Engineer: What part of the target does this binder cover? The target is a nucleotidyl transferase of the AbiEii/AbiGii toxin family, and the binder is a helical miniprotein of 91 residues.

Target: MWDESKHPRTGDGRFDVAKNPAPESPLAGEGPVSVEDQMLDVEFQFGVGPEQVKRDHLISHALAAIANSGTEDVVFFGGTALSRTLLTDLRLSEDIDLIALGDRGEISDRIEQSLDRALRRPFGRVTFTPRLRDARHPEPSVMTAGGIRVQIQLLSAEGYPPWPTEVVDIEQRYADAPPARMRVLTPEGFVASKLSAWVDREAPRDLYDLWALTQRGNITPEAAALFGKYGPFTSTRGISFVRVPTDAEWDAALDHQCIVGVRPREAAEMVQAALNDLG

Starting binder: SSEAQKEYEEQSKLFEALFDAMEKFVDKTVSSVGSLSDDEKEKNYEIVLEMVKILRLLLSDLSDSIDSDEIDSFLERMKKKHKEIRKAIDQ

Predicted complex (target, then binder):
């Protein structure tokens, strides 16, 4: 017989299941922590191979360059923005998603120039295929530096929901990557945006991010109201979780980014329950 | 219940056995690293990554019955072994 008094918990009842536990501080008595050691810490934390961490390292430098290009007219959003703000311990997201709040062509050129300047020393020649300004929705530009590929998408603000934004210091995991202060979605905006993405494509990573946001208590009436105002439906009650990713689809999307502690059906049920509880 | 206690004890024994096996595998790999090919080094590292993933999921399942200091201790020991094998094969 299950005794609920032995397992009284919010969420799924596991320690830090929504997060991959980070190592504690460097061992006492050791010298400065090298970037190599920090990369090994990230490999351990997320349970991923060195290739994923090398990309995360490049992304960290890229984000600093984008932030330092004078891009107050740029919104950083999507899975990687979540990975550097609300969900820092969840998964290593691989893409950079941006919204231009001004002339997209001019912003594209400025960002490319900043990336080329900032990444050359640590990563070598930077190329874009195609150039950021020439990438056409829905296909991103692919930045290559040091043999590492990162997809970068810069969208025009026209036609996209005006989710609320705020300026924050994003998470940087490596000592050689400069600090980055970036405009991102608010927590409510992130949730509304991810719910909208789930409606559009039913992708495993969107559901997983929503599950993690549920565990953090971010499925709030304020987020639901934003979804109802600017999302594809006038209410979150219209969102379906009937089509759950298969275990194979789930693992293929997530296993190289993190240690996954929830199955897709369970994740969907928890997100749905949180939405239902909003009344 | 006594069924929940038995299940916990069996899972705890499995965790400890697998943890011991992981540590011994790392120690053997490190001690023999000079005789391993590049392919063998990479395969052994991948095996350790998978063992650590399994151990962390088992630890999560046991977390209701283990205090946070003990969980942190296991995580630090795993982290240490992971770094030991990585550094040995990179040399």
């Amino acid at each position: 017989m299950w005794d609920e008094s032995k397992h009284p918990r919010t969420g799924d009842g596991r320690f830090d299941v929504a997060k991959n536990p980070a190592p504690e501080s460097p061992l006492a008595g050791e010298g400065p922590v090298s970037v190599e050691d920090q990369m090994l810490d990230v490999e351990f934390q997320f349970g991923v191979g060195p290739e994923q961490v090398k990309r995360d390292h490049l992304i960290s430098h890229a984000l600093a360059a984008i932030a330092n290009s004078g891009t107050e007219d740029v919104v950083f959003f999507g899975g990687t923005a979540l990975s550097r703000t609300l969900l820092t311990d969840l998964r290593l997201s691989e893409d950079i998603d941006l919204i231009a709040l001004g002339d997209r062509g001019e912003i594209s050129d400025r960002i490319e120039q900043s990336l080329d300047r900032a990444l050359r020393r640590p990563f070598g020649r930077v190329t874009f295929t195609p150039r950021l300004r020439d990438a056409r929705h829905p296909e991103p530009s692919v930045m290559t530096a040091g043999g590492i590929r990162v997809q970068i998408q810069l969208l025009s603000a026209e036609g996209y929901p005006p989710w609320p934004t705020e300026v924050v210091d994003i998470e940087q995991r490596y000592a050689d990557a400069p600090p980055a202060r970036m405009r991102v979605l608010t927590p409510e905006g992130f949730v509304a945006s991810k719910l909208s993405a789930w409606v559009d494509r039913e992708a495993p990573r969107d559901l997983y991010d929503l599950w993690a946001l549920t565990q953090r208590g971010n499925i709030t009436p304020e987020a639901a109201a934003l979804f109802g105002k600017y999302g594809p439906f006038t209410s979150t009650r219209g969102i379906s979780f009937v089509r759950v990713p298969t275990d194979a689809e789930w693992d293929a999307a997530l296993d190289h980014q993190c240690i996954v502690g929830v199955r897709p059906r369970e994740a969907a049920e928890m997100v749905q329950a949180a939405l239902n509880d909003l009344g | 219940s006594s069924e929940a206690q038995k299940e916990y004890e069996e899972q705890s024994k499995l965790f400890e056995a697998l943890f011991d096996a992981m540590e011994k595998f790392v120690d053997k790999t490190v001690s023999s690293v000079g005789s391993l090919s590049d392919d063998e080094k990479e395969k052994n590292y991948e095996i350790v990554l998978e063992m650590v993933k399994i151990l962390r999921l088992l630890l999560s399942d046991l977390s209701d019955s283990i205090d946070s200091d003990e969980i942190d201790s296991f995580l630090e020991r795993m982290k240490k072994k992971h770094k030991e094998i990585r550094k040995a094969i990179d040399q």

Analyst: It covers a helical stretch where the target's hydrophobic L40 and F44 sit among the acidic D37, D41 and E43, along with nearby F15 and a loop carrying I259. The binder meets this surface with its second and third helices. All structures and binding effects here are computed, not measured.

Engineer: Take L49F/D61Q, both in the binder's second helix. How does that mutant compare with the starting design?

Analyst: It scores about level, so the start remains the baseline. The binder's L49 only grazes the target's V48 and G49, while the larger phenylalanine lies against G47 and V48. At position 61, glutamine gives up aspartate's faint contact with the target's R14. The added packing brings no net benefit in this pairing.

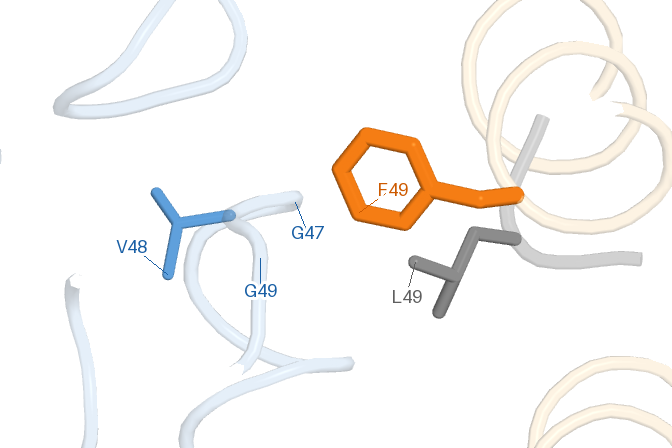
L49F beside the target's G47, V48 and G49, with the old side chain gray, the new one orange and target residues blue. Only one of the repeated predictions is pictured each time, with dashes for its possible hydrogen bonds; only those that persist from model to model count as bonds in the text.

Engineer: What about H82I/K87N, in the third helix?

Analyst: Predicted affinity is lower, and neither change is kept. Isoleucine at 82 retains histidine's contact with the target's F44 but lets go of E43. The short, neutral asparagine at 87 loses lysine's salt bridge to D37 and its packing on L40. Elsewhere, the binder's L75 gains F44 while its K53 leaves I259. Poorer pairing with the acidic helix is a plausible cause, though either change could be responsible.

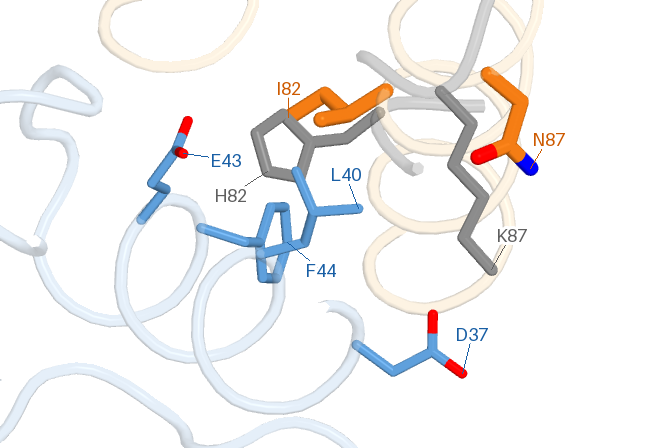
H82I/K87N with the target's D37, L40, E43 and F44.

Engineer: And K53E/S60M, in the second helix?

Analyst: That pair is predicted to weaken binding greatly, so it is dropped. Position 53 still rests on the target's I259 and position 60 on F15, but the binder shifts. Those contacts don't explain the loss. Reversing a charge near an acidic surface could be costly, as could the bulkier methionine.

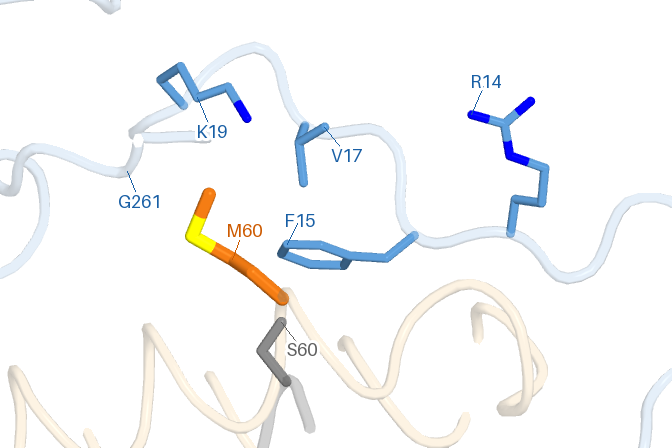
S60M among the target's R14, F15, V17, K19 and G261.

Engineer: How does D61A/F74Y fare, with a change in each contacting helix?

Analyst: It is superior by the score and becomes the baseline. Alanine removes the marginal contact between the binder's D61 and the target's R14, and position 74 has no lasting target contact with either ring. The binder's H82, however, gains a hydrogen bond to the target's E43. The effect may be indirect, since alanine favors a helix more than aspartate does, but neither change can be credited alone.

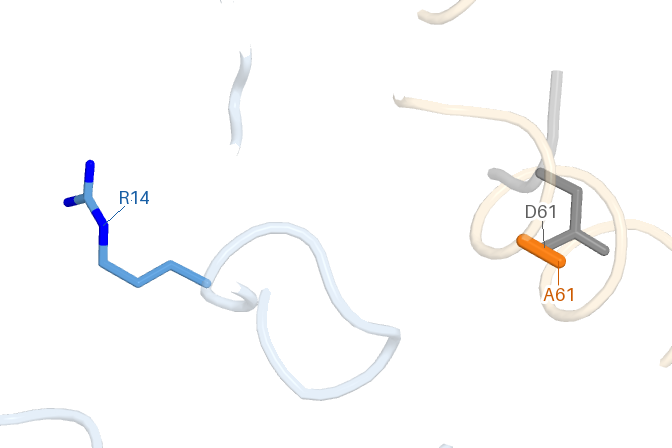
D61A near the target's R14.

Engineer: On that baseline, what do the second-helix neighbors R56K/L57Q do?

Analyst: Together they are predicted to stabilize the complex, and both are carried forward. Like arginine, lysine at 56 hydrogen-bonds to the backbone of the target's F44 and Q45 and lies against F44 and I259. Glutamine at 57 keeps leucine's contact with I259. The binder settles differently, bringing its S60 against the target's F15 and V17, and its L75 against F15. The gain may come from that repositioning, since the changed residues keep their partners.

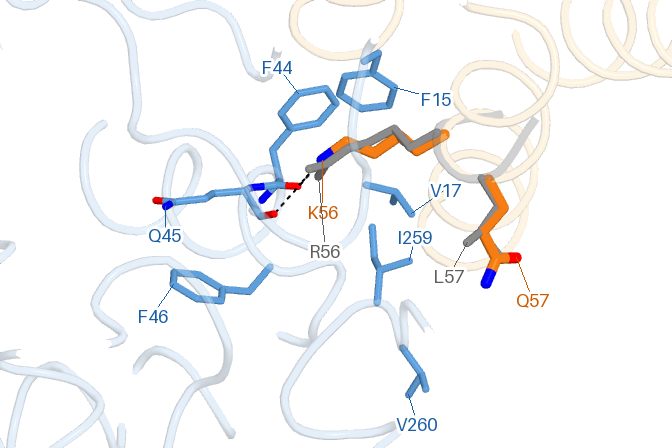
R56K/L57Q with the target's F15, V17, F44, Q45, F46, I259 and V260.

Engineer: What happens with S60A, further along that helix?

Analyst: Predicted affinity is essentially unchanged, and serine stays. The binder's S60 hydrogen-bonds to the backbone of the target's F15 and sits against F15 and V17. Alanine has no hydroxyl and, in a shifted pose, only brushes V17. Those contacts appear dispensable.

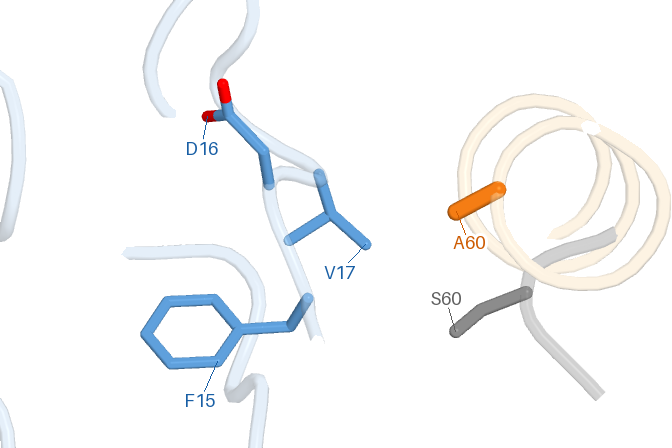
S60A beside the target's F15, D16 and V17.

Engineer: And changing position 56 again, with K56Q?

Analyst: This mutant scores above the baseline and replaces it. Glutamine keeps the hydrogen bond to the target's F44 backbone and the packing on F44 and I259, but loses the bond to Q45. As the binder moves, its S60 and L75 leave the F15 region, L75 meets F44, and K53 gains a hydrogen bond to the backbone of the target's C258. Position 56 evidently needs no positive charge. A shorter, neutral donor may let the helix seat better between F44 and the I259 loop.

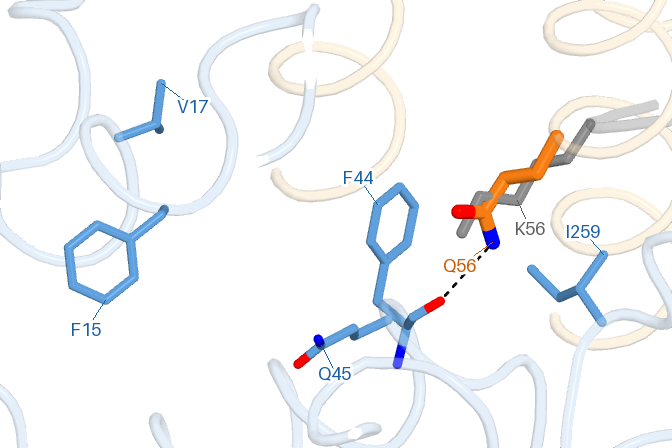
K56Q with the target's F15, V17, F44, Q45 and I259.

Engineer: What does L75S/K80Q do in the third helix?

Analyst: It is predicted to destabilize the complex, so the baseline stands. The binder's L75 lies against the target's F44, whereas the small, polar serine hardly reaches it, and the pose moves. Position 80 has no consistent target contact before or after. Lost hydrophobic cover for F44 is the likelier cause, although K80Q may contribute.

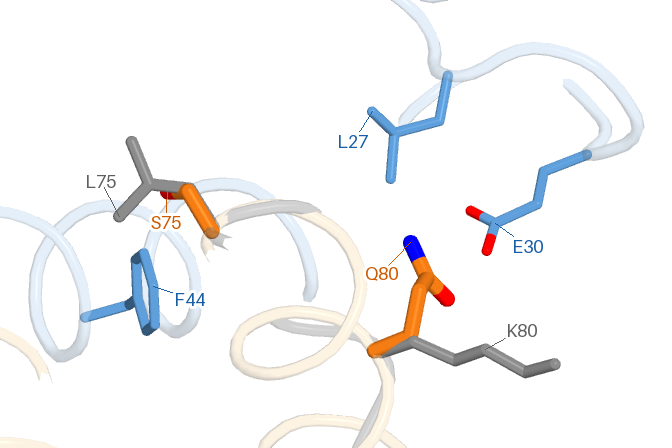
L75S/K80Q with the target's L27, E30 and F44, the old binder overlaid on the new pose.

Engineer: Suppose L49F is made alone on this baseline.

Analyst: Predicted affinity is much lower, and leucine stays. L49 lightly touches the target's E43, V48, G49 and P50. Phenylalanine again presses against G47 and V48, but now the binder shifts. Its Y45 loses the target's P50, K53 loses the bond to C258, and H82 loses L40, while K87 picks up L40. The ring was tolerated alongside D61Q in the starting design, so its cost seems to depend on context, with the current pose perhaps leaving less room.

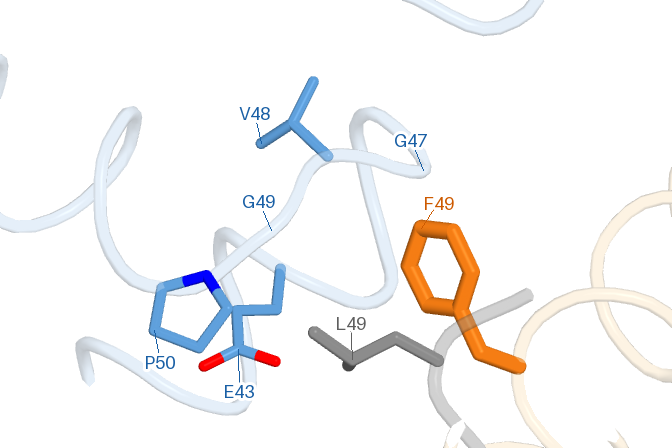
L49F among the target's E43, G47, V48, G49 and P50.

Engineer: How about S63A, late in the second helix?

Analyst: The score holds about steady, and the change is not adopted. The binder's S63 hydrogen-bonded to the target's F15 backbone at the start, but has no stable partner in this baseline. Neither does alanine, although the pose moves.

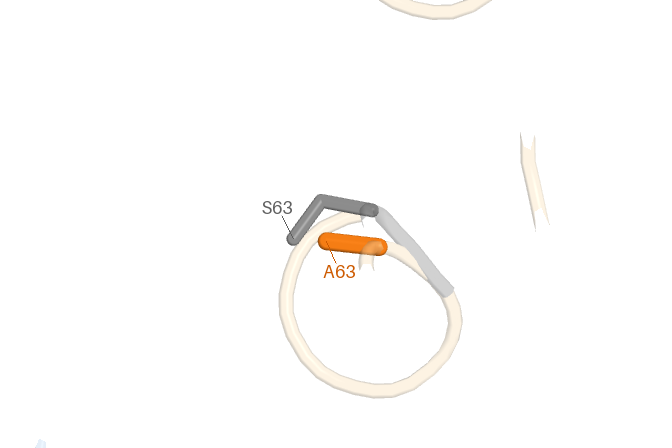
S63A, with no target residue close enough to draw.

Engineer: And combining it with a third-helix change, as S63A/K87R?

Analyst: That is predicted to leave binding much as it is, so the baseline is retained. Position 63 stays clear of the target. The binder's K87 now only skims the target's D37, and arginine forms a salt bridge with it in a shifted pose. Such a bridge at the interface edge may add little because water competes for both charges.

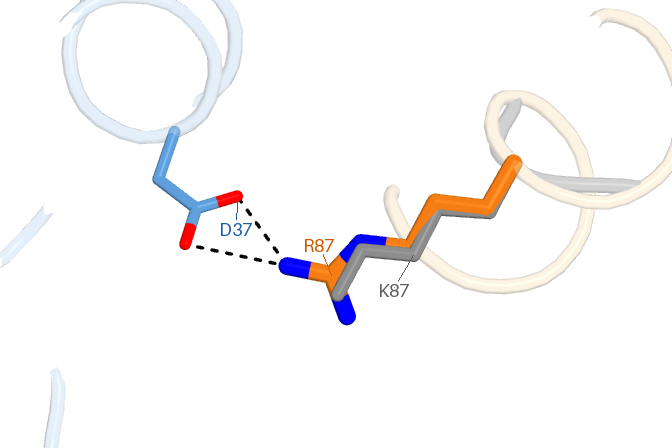
K87R near the target's D37, the old binder overlaid on the new pose.

Engineer: Does S60A behave differently now that position 56 is glutamine?

Analyst: No, it again scores on a par with the baseline and is left out. The pose shifts, but neither serine nor alanine holds a target contact here, which fits position 60 having moved off the interface.

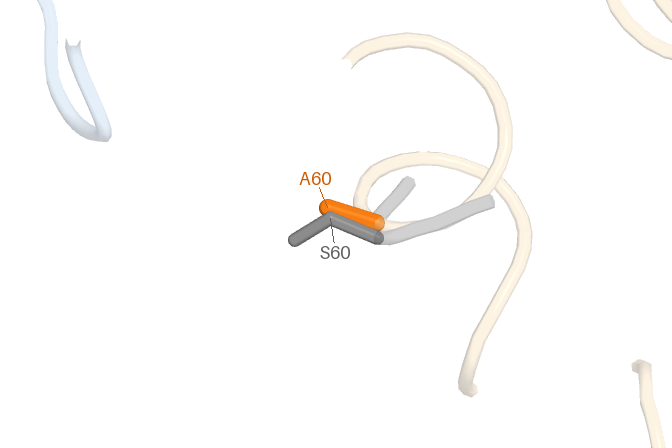
S60A, with no target residue within drawing range.

Engineer: What about E23V, in the binder's first helix?

Analyst: Predicted affinity barely moves, and glutamate stays. Neither side chain engages the target, so despite some movement of the binder, trading a charge for a hydrophobic group offers no evident advantage.

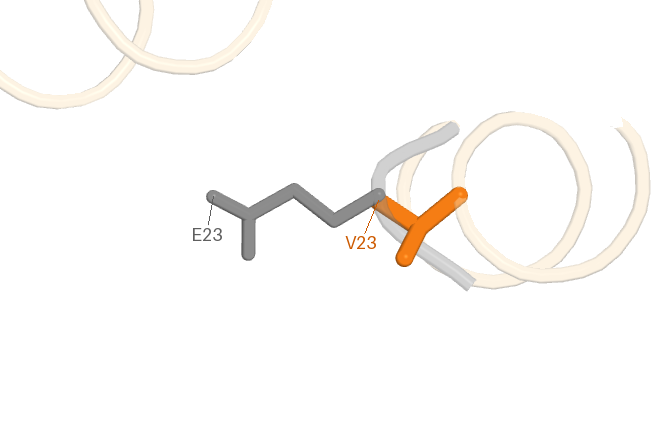
E23V, with no target residue near enough to show.

Engineer: And Y45F, in the binder's second helix?

Analyst: It is far inferior by the score and is discarded. The binder's Y45 hydrogen-bonds to the target's E43 and rests on P50. Phenylalanine lacks only the hydroxyl, yet scarcely touches either. The binder shifts, its K53 loses backbone bonds to the target's G47 and C258, and its H82 leaves L40. New contacts from the binder's L49 to G47 and V48, and a salt bridge from its R86 to E43, do not compensate. The hydroxyl appears to anchor the whole arrangement.

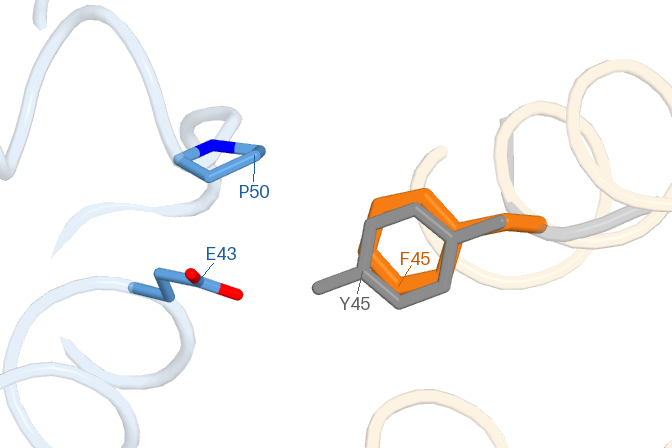
Y45F beside the target's E43 and P50.

Engineer: Which design comes out best overall?

Analyst: The one carrying R56Q/L57Q/D61A/F74Y. It scores far above the start, and its interface is predicted with confidence.

Final binder: SSEAQKEYEEQSKLFEALFDAMEKFVDKTVSSVGSLSDDEKEKNYEIVLEMVKILQQLLSALSDSIDSDEIDSYLERMKKKHKEIRKAIDQ

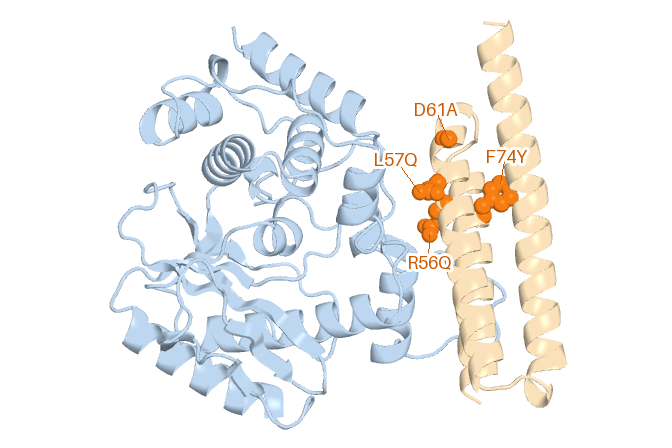
The whole final complex, with the target pale blue, the binder pale orange and side chains that differ from the start as orange spheres.

Engineer: So what does this target want from a binder?

Analyst: The predictions favor enclosing the target's F44, here with the binder's V52, Q56, L75, M78, K79 and H82. They favor tyrosine at 45 to bond with E43, and a neutral glutamine at 56 to bond with the F44 backbone. The binder's K53 supplies a long donor for the backbones of G47, D255 and C258, and joins Q56 and Q57 against I259. Along the acidic helix, the binder's H82 bonds to E43 and K83 pairs with D41, while both join R86 over L40.

In this pose, the predictions argue against removing the hydroxyl at 45 or placing phenylalanine at 49. Glutamate at 53, isoleucine at 82 and serine at 75 also look unfavorable, though each appears only with a second change. The substitutions at 23, 60 and 63 that stay clear of the target, and an added salt bridge at 87, offer no clear predicted gain.